# Fitting a nanobody to a Francisellaceae 8-oxo-dGTP diphosphatase

How does a binder cover a hydrophobic patch when charges of both signs lie beside it? That is the problem posed by this site on 8-oxo-dGTP diphosphatase from Francisellaceae, where nonpolar side chains on β-strands share the surface with glutamates, lysine and arginines.

The target sequence: MIKASIGIILNEERSKVYLSLRQAHQTYSGFWEFPGGKVEENESYEECIKREIFEEVGIIAQELELLEKKDYINKYNIHIFLEFYLITKYEGLPKAKEGQKLKLVNIYDLNKYNILPASESVIEKLIKLNKQI

The starting nanobody: EVQLQESGGGLVQAGGSLRLSCAASGRTSSVKYMGWFRQAPGKEREFVAEINLKTGRTYYADSVKGRFTISRDNAKNTVYLQMNSLKPEDTAVYYCAAWFTWTFLIDYWGQGTQVTVSS

Predicted starting complex, target first:
């Protein structure tokens, strides 16, 4: 069973999120994605995203909020059990640690970005939540 | 760019074994995963096995668990698929794949090698 954890890193005002641009040599080149990775053996989804965010963007996540769970089936019929977390409090400043382009994007503008298919449903959820706040 | 070259395919009787190789060349240092997919005539390409190149952790499709083993030789930038107890339903073109992230969004494909299992 493949499990993955995805982190949505908010700015202090909770009006913007960090996205990474997929590079020219990658599939879906020019699409944007949230940080994340596979849950390892004996690791929780939360431990996974804290580890991945530190490795990818160099911050220490302190407060997380579960936004969505879903069973994502990719085009190869592989089930990936996803948990999406809002990262609402953290230590350090997000920086690209893996050669990716990292961009802070206004939540109201997210519909203007080509986001990977696995994350499309959370875009709508983020926009709705931001309107209520 | 990364180039992938498969070898080791062929004709084998049911119950037999084959070992596939995939040599990676080019900018391989950032590739995190390699694996194998297969496509039988008239069917969609399907996942077979993966290996995390940093940790050595493997994952297999249910249809091949216990019969196939993926392994790596990082010094040669090569992964292998040892296929044992082959069945006619394993007949397919086998593709090496390489990718950067957990998403199974395959970034590079090989040309494929034919495996034919006769009864």
């Amino acid at each position: 069973m493949i499990k993955a954890s995805i982190g949505i890193i908010l700015n202090e005002e909770r009006s913007k999120v960090y996205l990474s641009l997929r590079q020219a040599h990658q599939t879906y080149s020019g699409f944007w994605e949230f940080p994340g990775g596979k849950v390892e053996e004996n690791e929780s989804y939360e431990e996974c995203i804290k580890r991945e965010i530190f490795e990818e963007v160099g911050i220490i996540a302190q407060e997380l909020e579960l936004l969505e769970k879903k069973d994502y089936i990719n085009k190869y019929n592989i089930h990936i059990f996803l948990e999406f977390y809002l990262i609402t409090k953290y230590e350090g400043l997000p920086k690209a640690k893996e050669g990716q382009k990292l961009k802070l994007v206004n939540i109201y503008d997210l519909n203007k970005y080509n986001i990977l298919p696995a994350s499309e449903s959370v875009i709508e959820k983020l926009i709705k939540l931001n309107k209520q706040i | 760019e990364v180039q992938l070259q498969e070898s080791g395919g062929g004709l084998v009787q049911a119950g037999g074994s084959l070992r596939l190789s995939c040599a990676a060349s080019g900018r391989t240092s950032s590739v995190k995963y390699m694996g194998w997919f297969r496509q039988a005539p008239g069917k969609e390409r399907e996942f077979v096995a993966e290996i995390n190149l940093k940790t050595g952790r493997t994952y297999y499709a249910d249809s091949v668990k216990g019969r196939f083993t993926i392994s790596r030789d990082n010094a040669k930038n090569t992964v292998y698929l040892q296929m044992n107890s082959l069945k006619p339903e394993d007949t397919a073109v086998y593709y090496c794949a390489a990718w950067f992230t957990w998403t199974f969004l395959i970034d590079y494909w090989g040309q494929g090698t034919q495996v034919t299992v006769s009864s």

Structures and outcomes here are computed rather than measured, with each substitution's effect inferred from how a structure prediction model rates the interface. Numbering runs sequentially along each chain and follows no antibody scheme.

In the starting model, the binder's CDR3 lays Trp102 and Phe104 against the target's strands, while CDR2 meets target Ile2, Lys38 and Glu40. Each candidate makes one substitution in the incumbent, the best design so far, and is ranked against it.

## The CDR2 side of the interface

What does p.Thr55Arg, a long basic side chain in place of a short polar one, do in CDR2?

The candidate ranks higher than the start and becomes the incumbent. Thr55 has no consistent contact with the target, whereas Arg55 lies against target Glu40 and forms a salt bridge with it. The added reach and complementary charge probably explain the gain. CDR3 adjusts too: binder Phe104 picks up target Ile80, and binder Trp102 loses its hydrogen bond to the backbone of target Gly36.

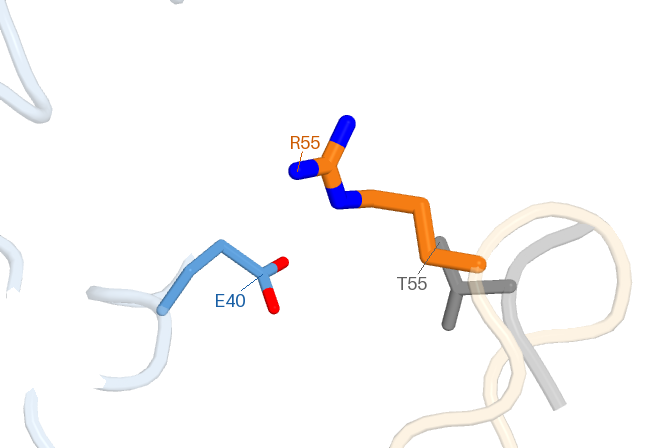
The p.Thr55Arg substitution beside target Glu40, with the old side chain in gray, the new one in orange and the target in blue. Each close-up shows one of several predicted models, with close polar atoms joined by dashes; the text counts only contacts that most of the models share.

How does p.Arg55Met, long and flexible but uncharged, fare at the same position?

It scores far below the incumbent, so Arg55 stays. Methionine cannot reproduce the salt bridge to target Glu40, which suggests that length alone is insufficient here. The model finds no reliable placement for this binder, leaving methionine's own contacts unknown.

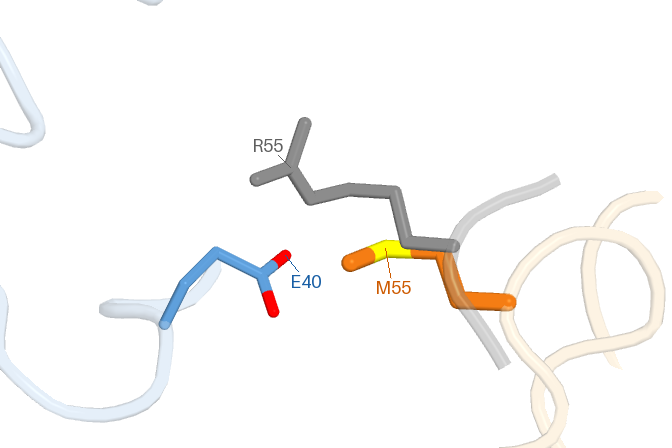
The p.Arg55Met substitution with target Glu40.

What follows when p.Tyr59Val trades an aromatic ring in CDR2 for a small branched side chain?

The substitution is predicted to be very damaging and is dropped. In the incumbent, Tyr59 rests against Met1 and Ile2 at the target's N terminus. Valine is hydrophobic but may be too short to reach them, though the modelled complex is too uncertain to show this.

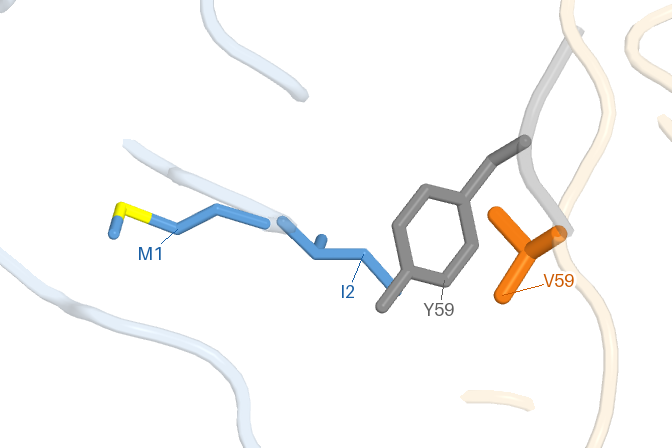
The p.Tyr59Val substitution with target Met1 and Ile2.

And if that position takes a long, charged side chain through p.Tyr59Arg?

This candidate also ranks far lower, and Tyr59 is retained. Again no dependable binding geometry emerges. Since neither a small hydrophobe nor a long cation stands in for tyrosine, its broad ring may be what suits the nonpolar side chains of target Met1 and Ile2.

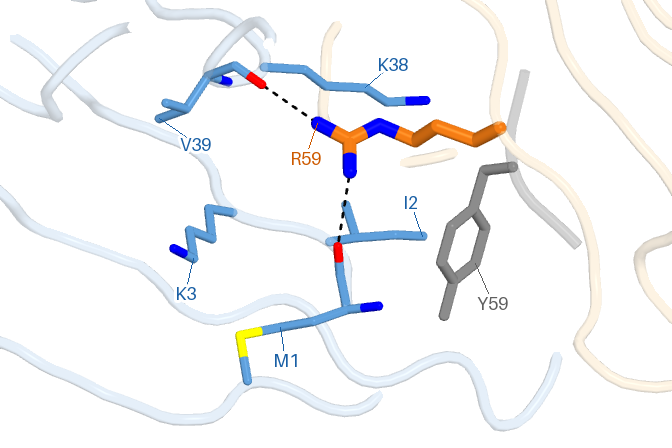
The p.Tyr59Arg substitution with target Met1, Ile2, Lys3, Lys38 and Val39.

## The middle of CDR3

How does CDR3 respond to p.Thr101Trp, which puts a large indole next to its Trp102?

The change is predicted to be severely harmful, and threonine stays. Thr101 only grazes target Arg22, Gln26 and Glu33, but sparse contact need not mean spare room. Tryptophan may crowd these polar residues or distort the binder's loop, and without a trustworthy model of the complex the two possibilities cannot be separated.

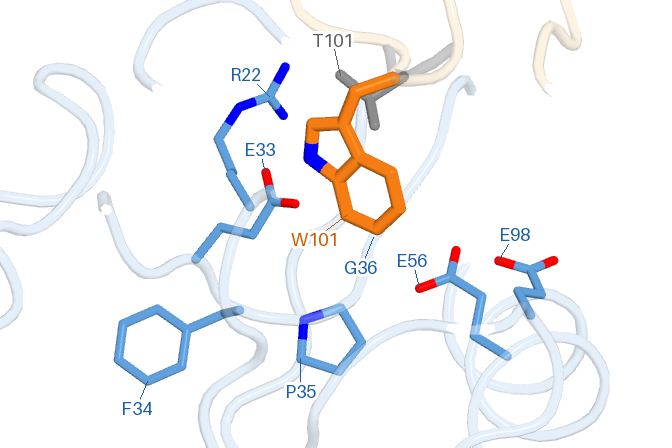
The p.Thr101Trp substitution among target residues including Arg22, Glu33, Gly36, Glu56 and Glu98.

What about exchanging one aromatic residue for another in CDR3, with p.Phe104Trp?

The candidate scores far below the incumbent and is set aside. Phe104 nestles among target Ile2, Lys38, Ile78 and Ile80, all on strands. The tryptophan variant cannot be placed with confidence. A plausible reading is that this mostly nonpolar niche fits a phenyl ring closely and has little room for the wider indole.

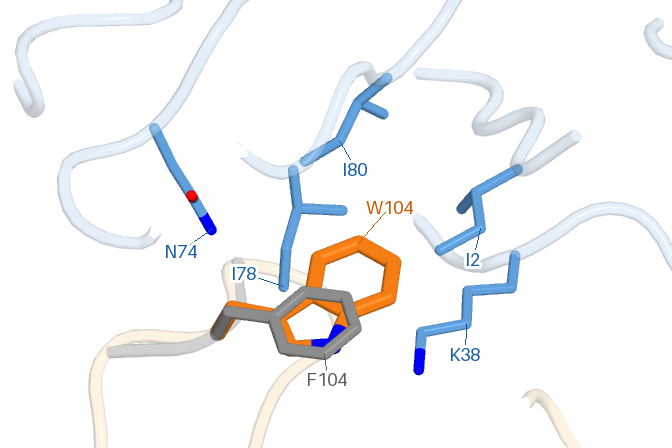
The p.Phe104Trp substitution with target Ile2, Lys38, Asn74, Ile78 and Ile80.

Where does p.Thr103Asp rank, with its negative charge between binder Trp102 and Phe104?

It ranks higher, and the new incumbent carries both Arg55 and Asp103. Like the threonine before it, aspartate only brushes target Asn74, Ile80 and Leu116. The contacts do not explain the improvement. An effect on loop shape or on longer-range electrostatics is possible, but remains conjecture.

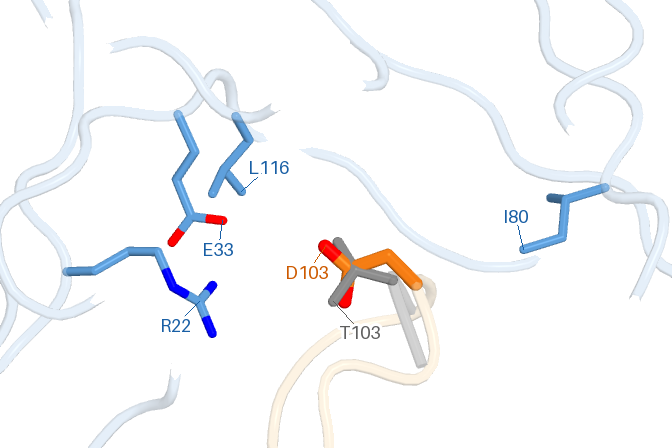
The p.Thr103Asp substitution with target Arg22, Glu33, Ile80 and Leu116.

## CDR2 and the target's charged surface

What happens when p.Glu50Asn makes an acidic CDR2 residue shorter and neutral?

This is predicted to be highly damaging, so Glu50 remains. Glutamate forms a salt bridge with target Lys38, which asparagine scarcely reaches. Binder Phe104 also loses its contact with that lysine, and binder Tyr108 its contact with target His25. The charge pair may therefore matter both directly and by holding the lysine where CDR3 can lean on it.

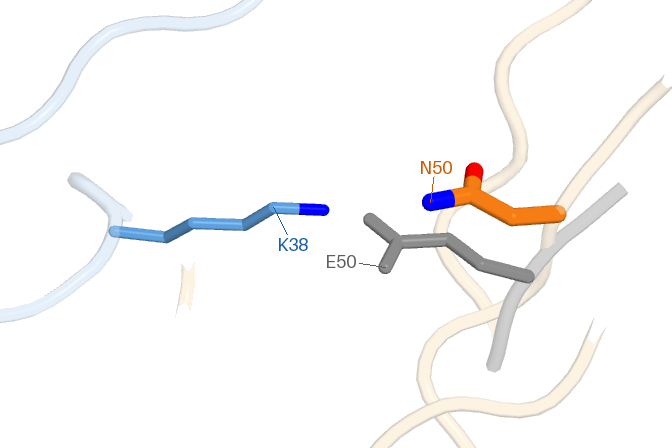
The p.Glu50Asn substitution with target Lys38.

How does asparagine do in place of a basic CDR2 residue, as p.Arg57Asn?

The substitution is predicted to be tolerated: the candidate ranks about level, and the incumbent keeps Arg57. That arginine forms a salt bridge with target Glu40, lies against Glu40 and Glu41, and hydrogen-bonds to the backbone of target Val39. Asparagine holds no steady contact at all, so the contacts alone do not account for the tie. Perhaps these polar interactions with a target loop gain little over interactions with water.

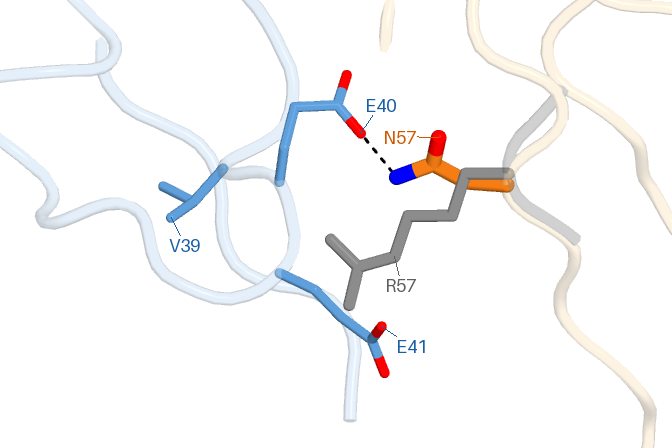
The p.Arg57Asn substitution with target Val39, Glu40 and Glu41.

What does a bulky aromatic side chain bring to CDR2 through p.Arg55Trp?

The candidate scores below the incumbent and is not carried forward. In the current model, binder Arg55 still rests on target Glu40, but its salt bridge is now with target Glu55, in a helix. It also contacts the like-charged target Arg51. Tryptophan keeps only the packing against Glu40, suggesting that the salt bridge is worth more than any relief from the nearby positive charge.

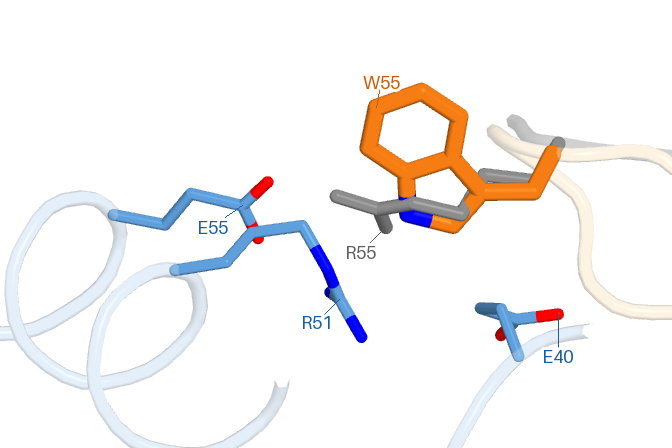
The p.Arg55Trp substitution with target Glu40, Arg51 and Glu55.

## CDR3 across the target's strands and loops

What is the effect of p.Trp102His, which gives CDR3 a smaller, more polar ring?

It is predicted to be very harmful, and Trp102 is kept. The indole spans target Ala4, Ile6, Gly36, Gly37, Lys38, Ile80, Leu82 and Ala118, a largely nonpolar pocket. Histidine probably covers too little of that surface and is costlier to take out of water, although this candidate yields no firm structure to inspect.

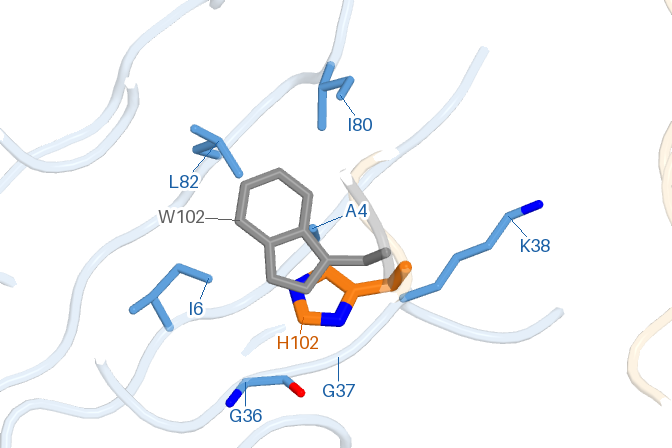
The p.Trp102His substitution with target Ala4, Ile6, Gly36, Gly37, Lys38, Ile80 and Leu82.

Further along CDR3, how does the aliphatic-to-aromatic swap p.Ile106Tyr compare?

It ranks far lower, leaving the incumbent unchanged. Ile106 hydrogen-bonds through its backbone to target Thr27 and sits against target Tyr76. Tyrosine has the same backbone groups, so the likelier difficulty is its longer side chain, which could push the loop out of position. The predicted arrangement is too doubtful to confirm that.

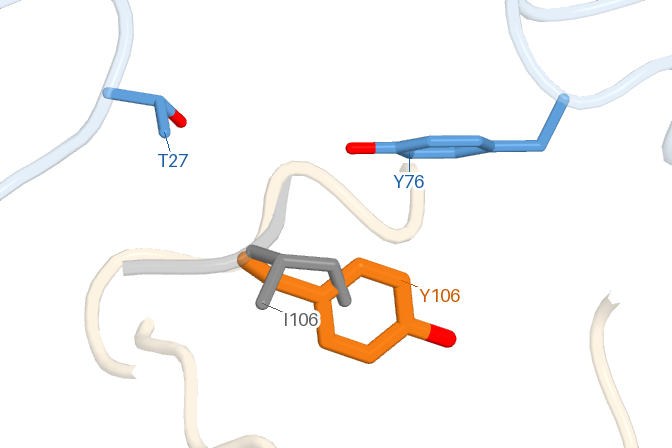
The p.Ile106Tyr substitution with target Thr27 and Tyr76.

What comes of p.Phe100Arg, which replaces a hydrophobic CDR3 ring with a positive charge?

The substitution is predicted to be advantageous, and Arg100 joins Arg55 and Asp103 in the incumbent. Phe100 makes only glancing contact with target Gln26, while arginine forms a salt bridge with Glu98 in a target loop. Turning an underused ring into a charge partner is the likely benefit. Elsewhere, binder Arg55 stops packing against target Arg51, though the two stay close.

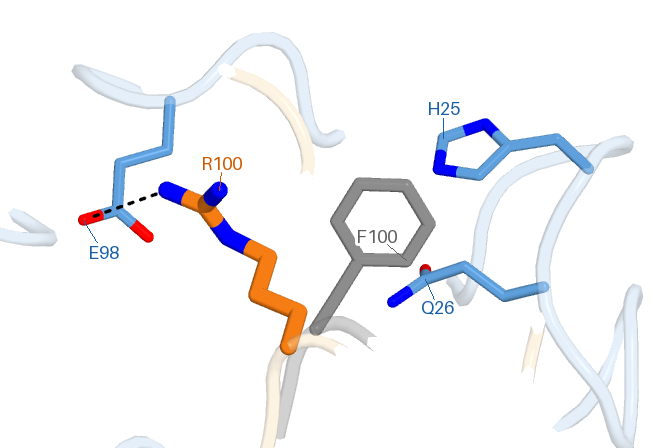
The p.Phe100Arg substitution with target His25, Gln26 and Glu98.

With Arg100 now in the binder, how does p.Trp102His fare?

Once more it scores far below the incumbent, and tryptophan stays. This time the contacts can be read: histidine keeps target Ala4, Lys38 and Leu82 but gives up Ile6, Gly37, Ile80 and Ala118. Binder Phe104 loses target Ile80 as well. In CDR1, binder Lys32 trades its salt bridge with target Glu98 for one with Glu56 and gains a hydrogen bond to the backbone of target Gly36. Those polar contacts apparently cannot make up for an underfilled pocket.

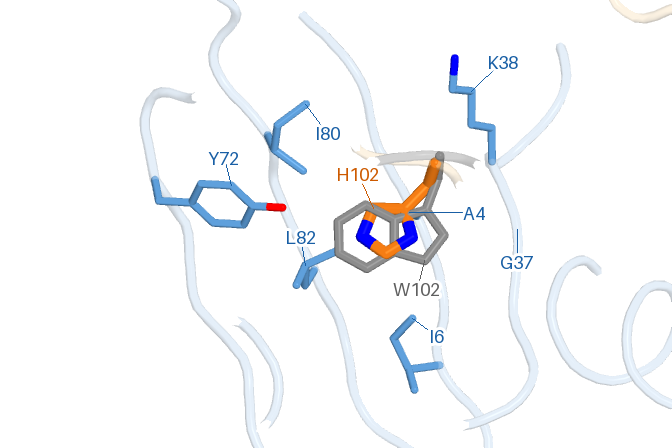
The p.Trp102His substitution with target Ala4, Ile6, Gly37, Lys38, Tyr72, Ile80 and Leu82.

What if p.Asp103Tyr puts a large aromatic side chain where CDR3 has a small acid?

The candidate ranks far lower, so Asp103 is retained. Aspartate merely skims target Asn74, Ile80 and Leu116, whereas tyrosine settles against target Leu116 and Ala118. Binder Lys32 and Lys54 also gain salt bridges to target Glu56 and Glu55, respectively. However, binder Trp102 loses its contact with Ala118, and binder Arg55 presses against target Arg51 again. Tyrosine may be competing with its neighbour Trp102 for space, while also forfeiting whatever advantage aspartate has over threonine.

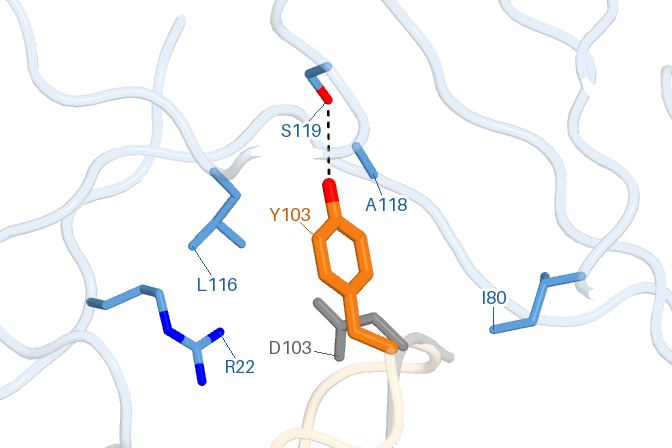
The p.Asp103Tyr substitution with target Arg22, Ile80, Leu116, Ala118 and Ser119.

## The interface as a whole

The top-ranked design carries p.Thr55Arg, p.Thr103Asp and p.Phe100Arg. It scores far above the start and its interface is confidently predicted, although whether it really binds is unknown.

Its sequence: EVQLQESGGGLVQAGGSLRLSCAASGRTSSVKYMGWFRQAPGKEREFVAEINLKRGRTYYADSVKGRFTISRDNAKNTVYLQMNSLKPEDTAVYYCAAWRTWDFLIDYWGQGTQVTVSS

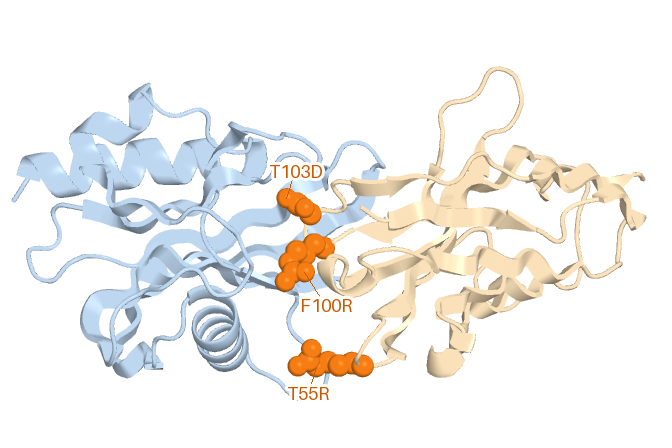
The final complex, with the target in pale blue, the binder in pale orange and the side chains that differ from the start as orange spheres.

What does this target want from a binder? The predictions favor closely fitted aromatic residues against its strands: Trp102 in the pocket lined by target Ala4, Ile6, Ile80 and Leu82, Phe104 against target Ile2, Ile78 and Ile80, and Tyr59 beside target Ile2. Around them they favor complementary charges, with binder Glu50 facing target Lys38, Arg55 near target Glu40 and Glu55, and Arg100 reaching target Glu98. Aspartate is preferred at binder position 103 for reasons the contacts leave open, and position 57 accepts asparagine as well as arginine.

The changes to avoid, on these predictions, are swapping Trp102 for a smaller polar ring, removing the ring of Tyr59, neutralizing Glu50 or Arg55, and adding aromatic bulk at binder positions 101, 103, 104 or 106.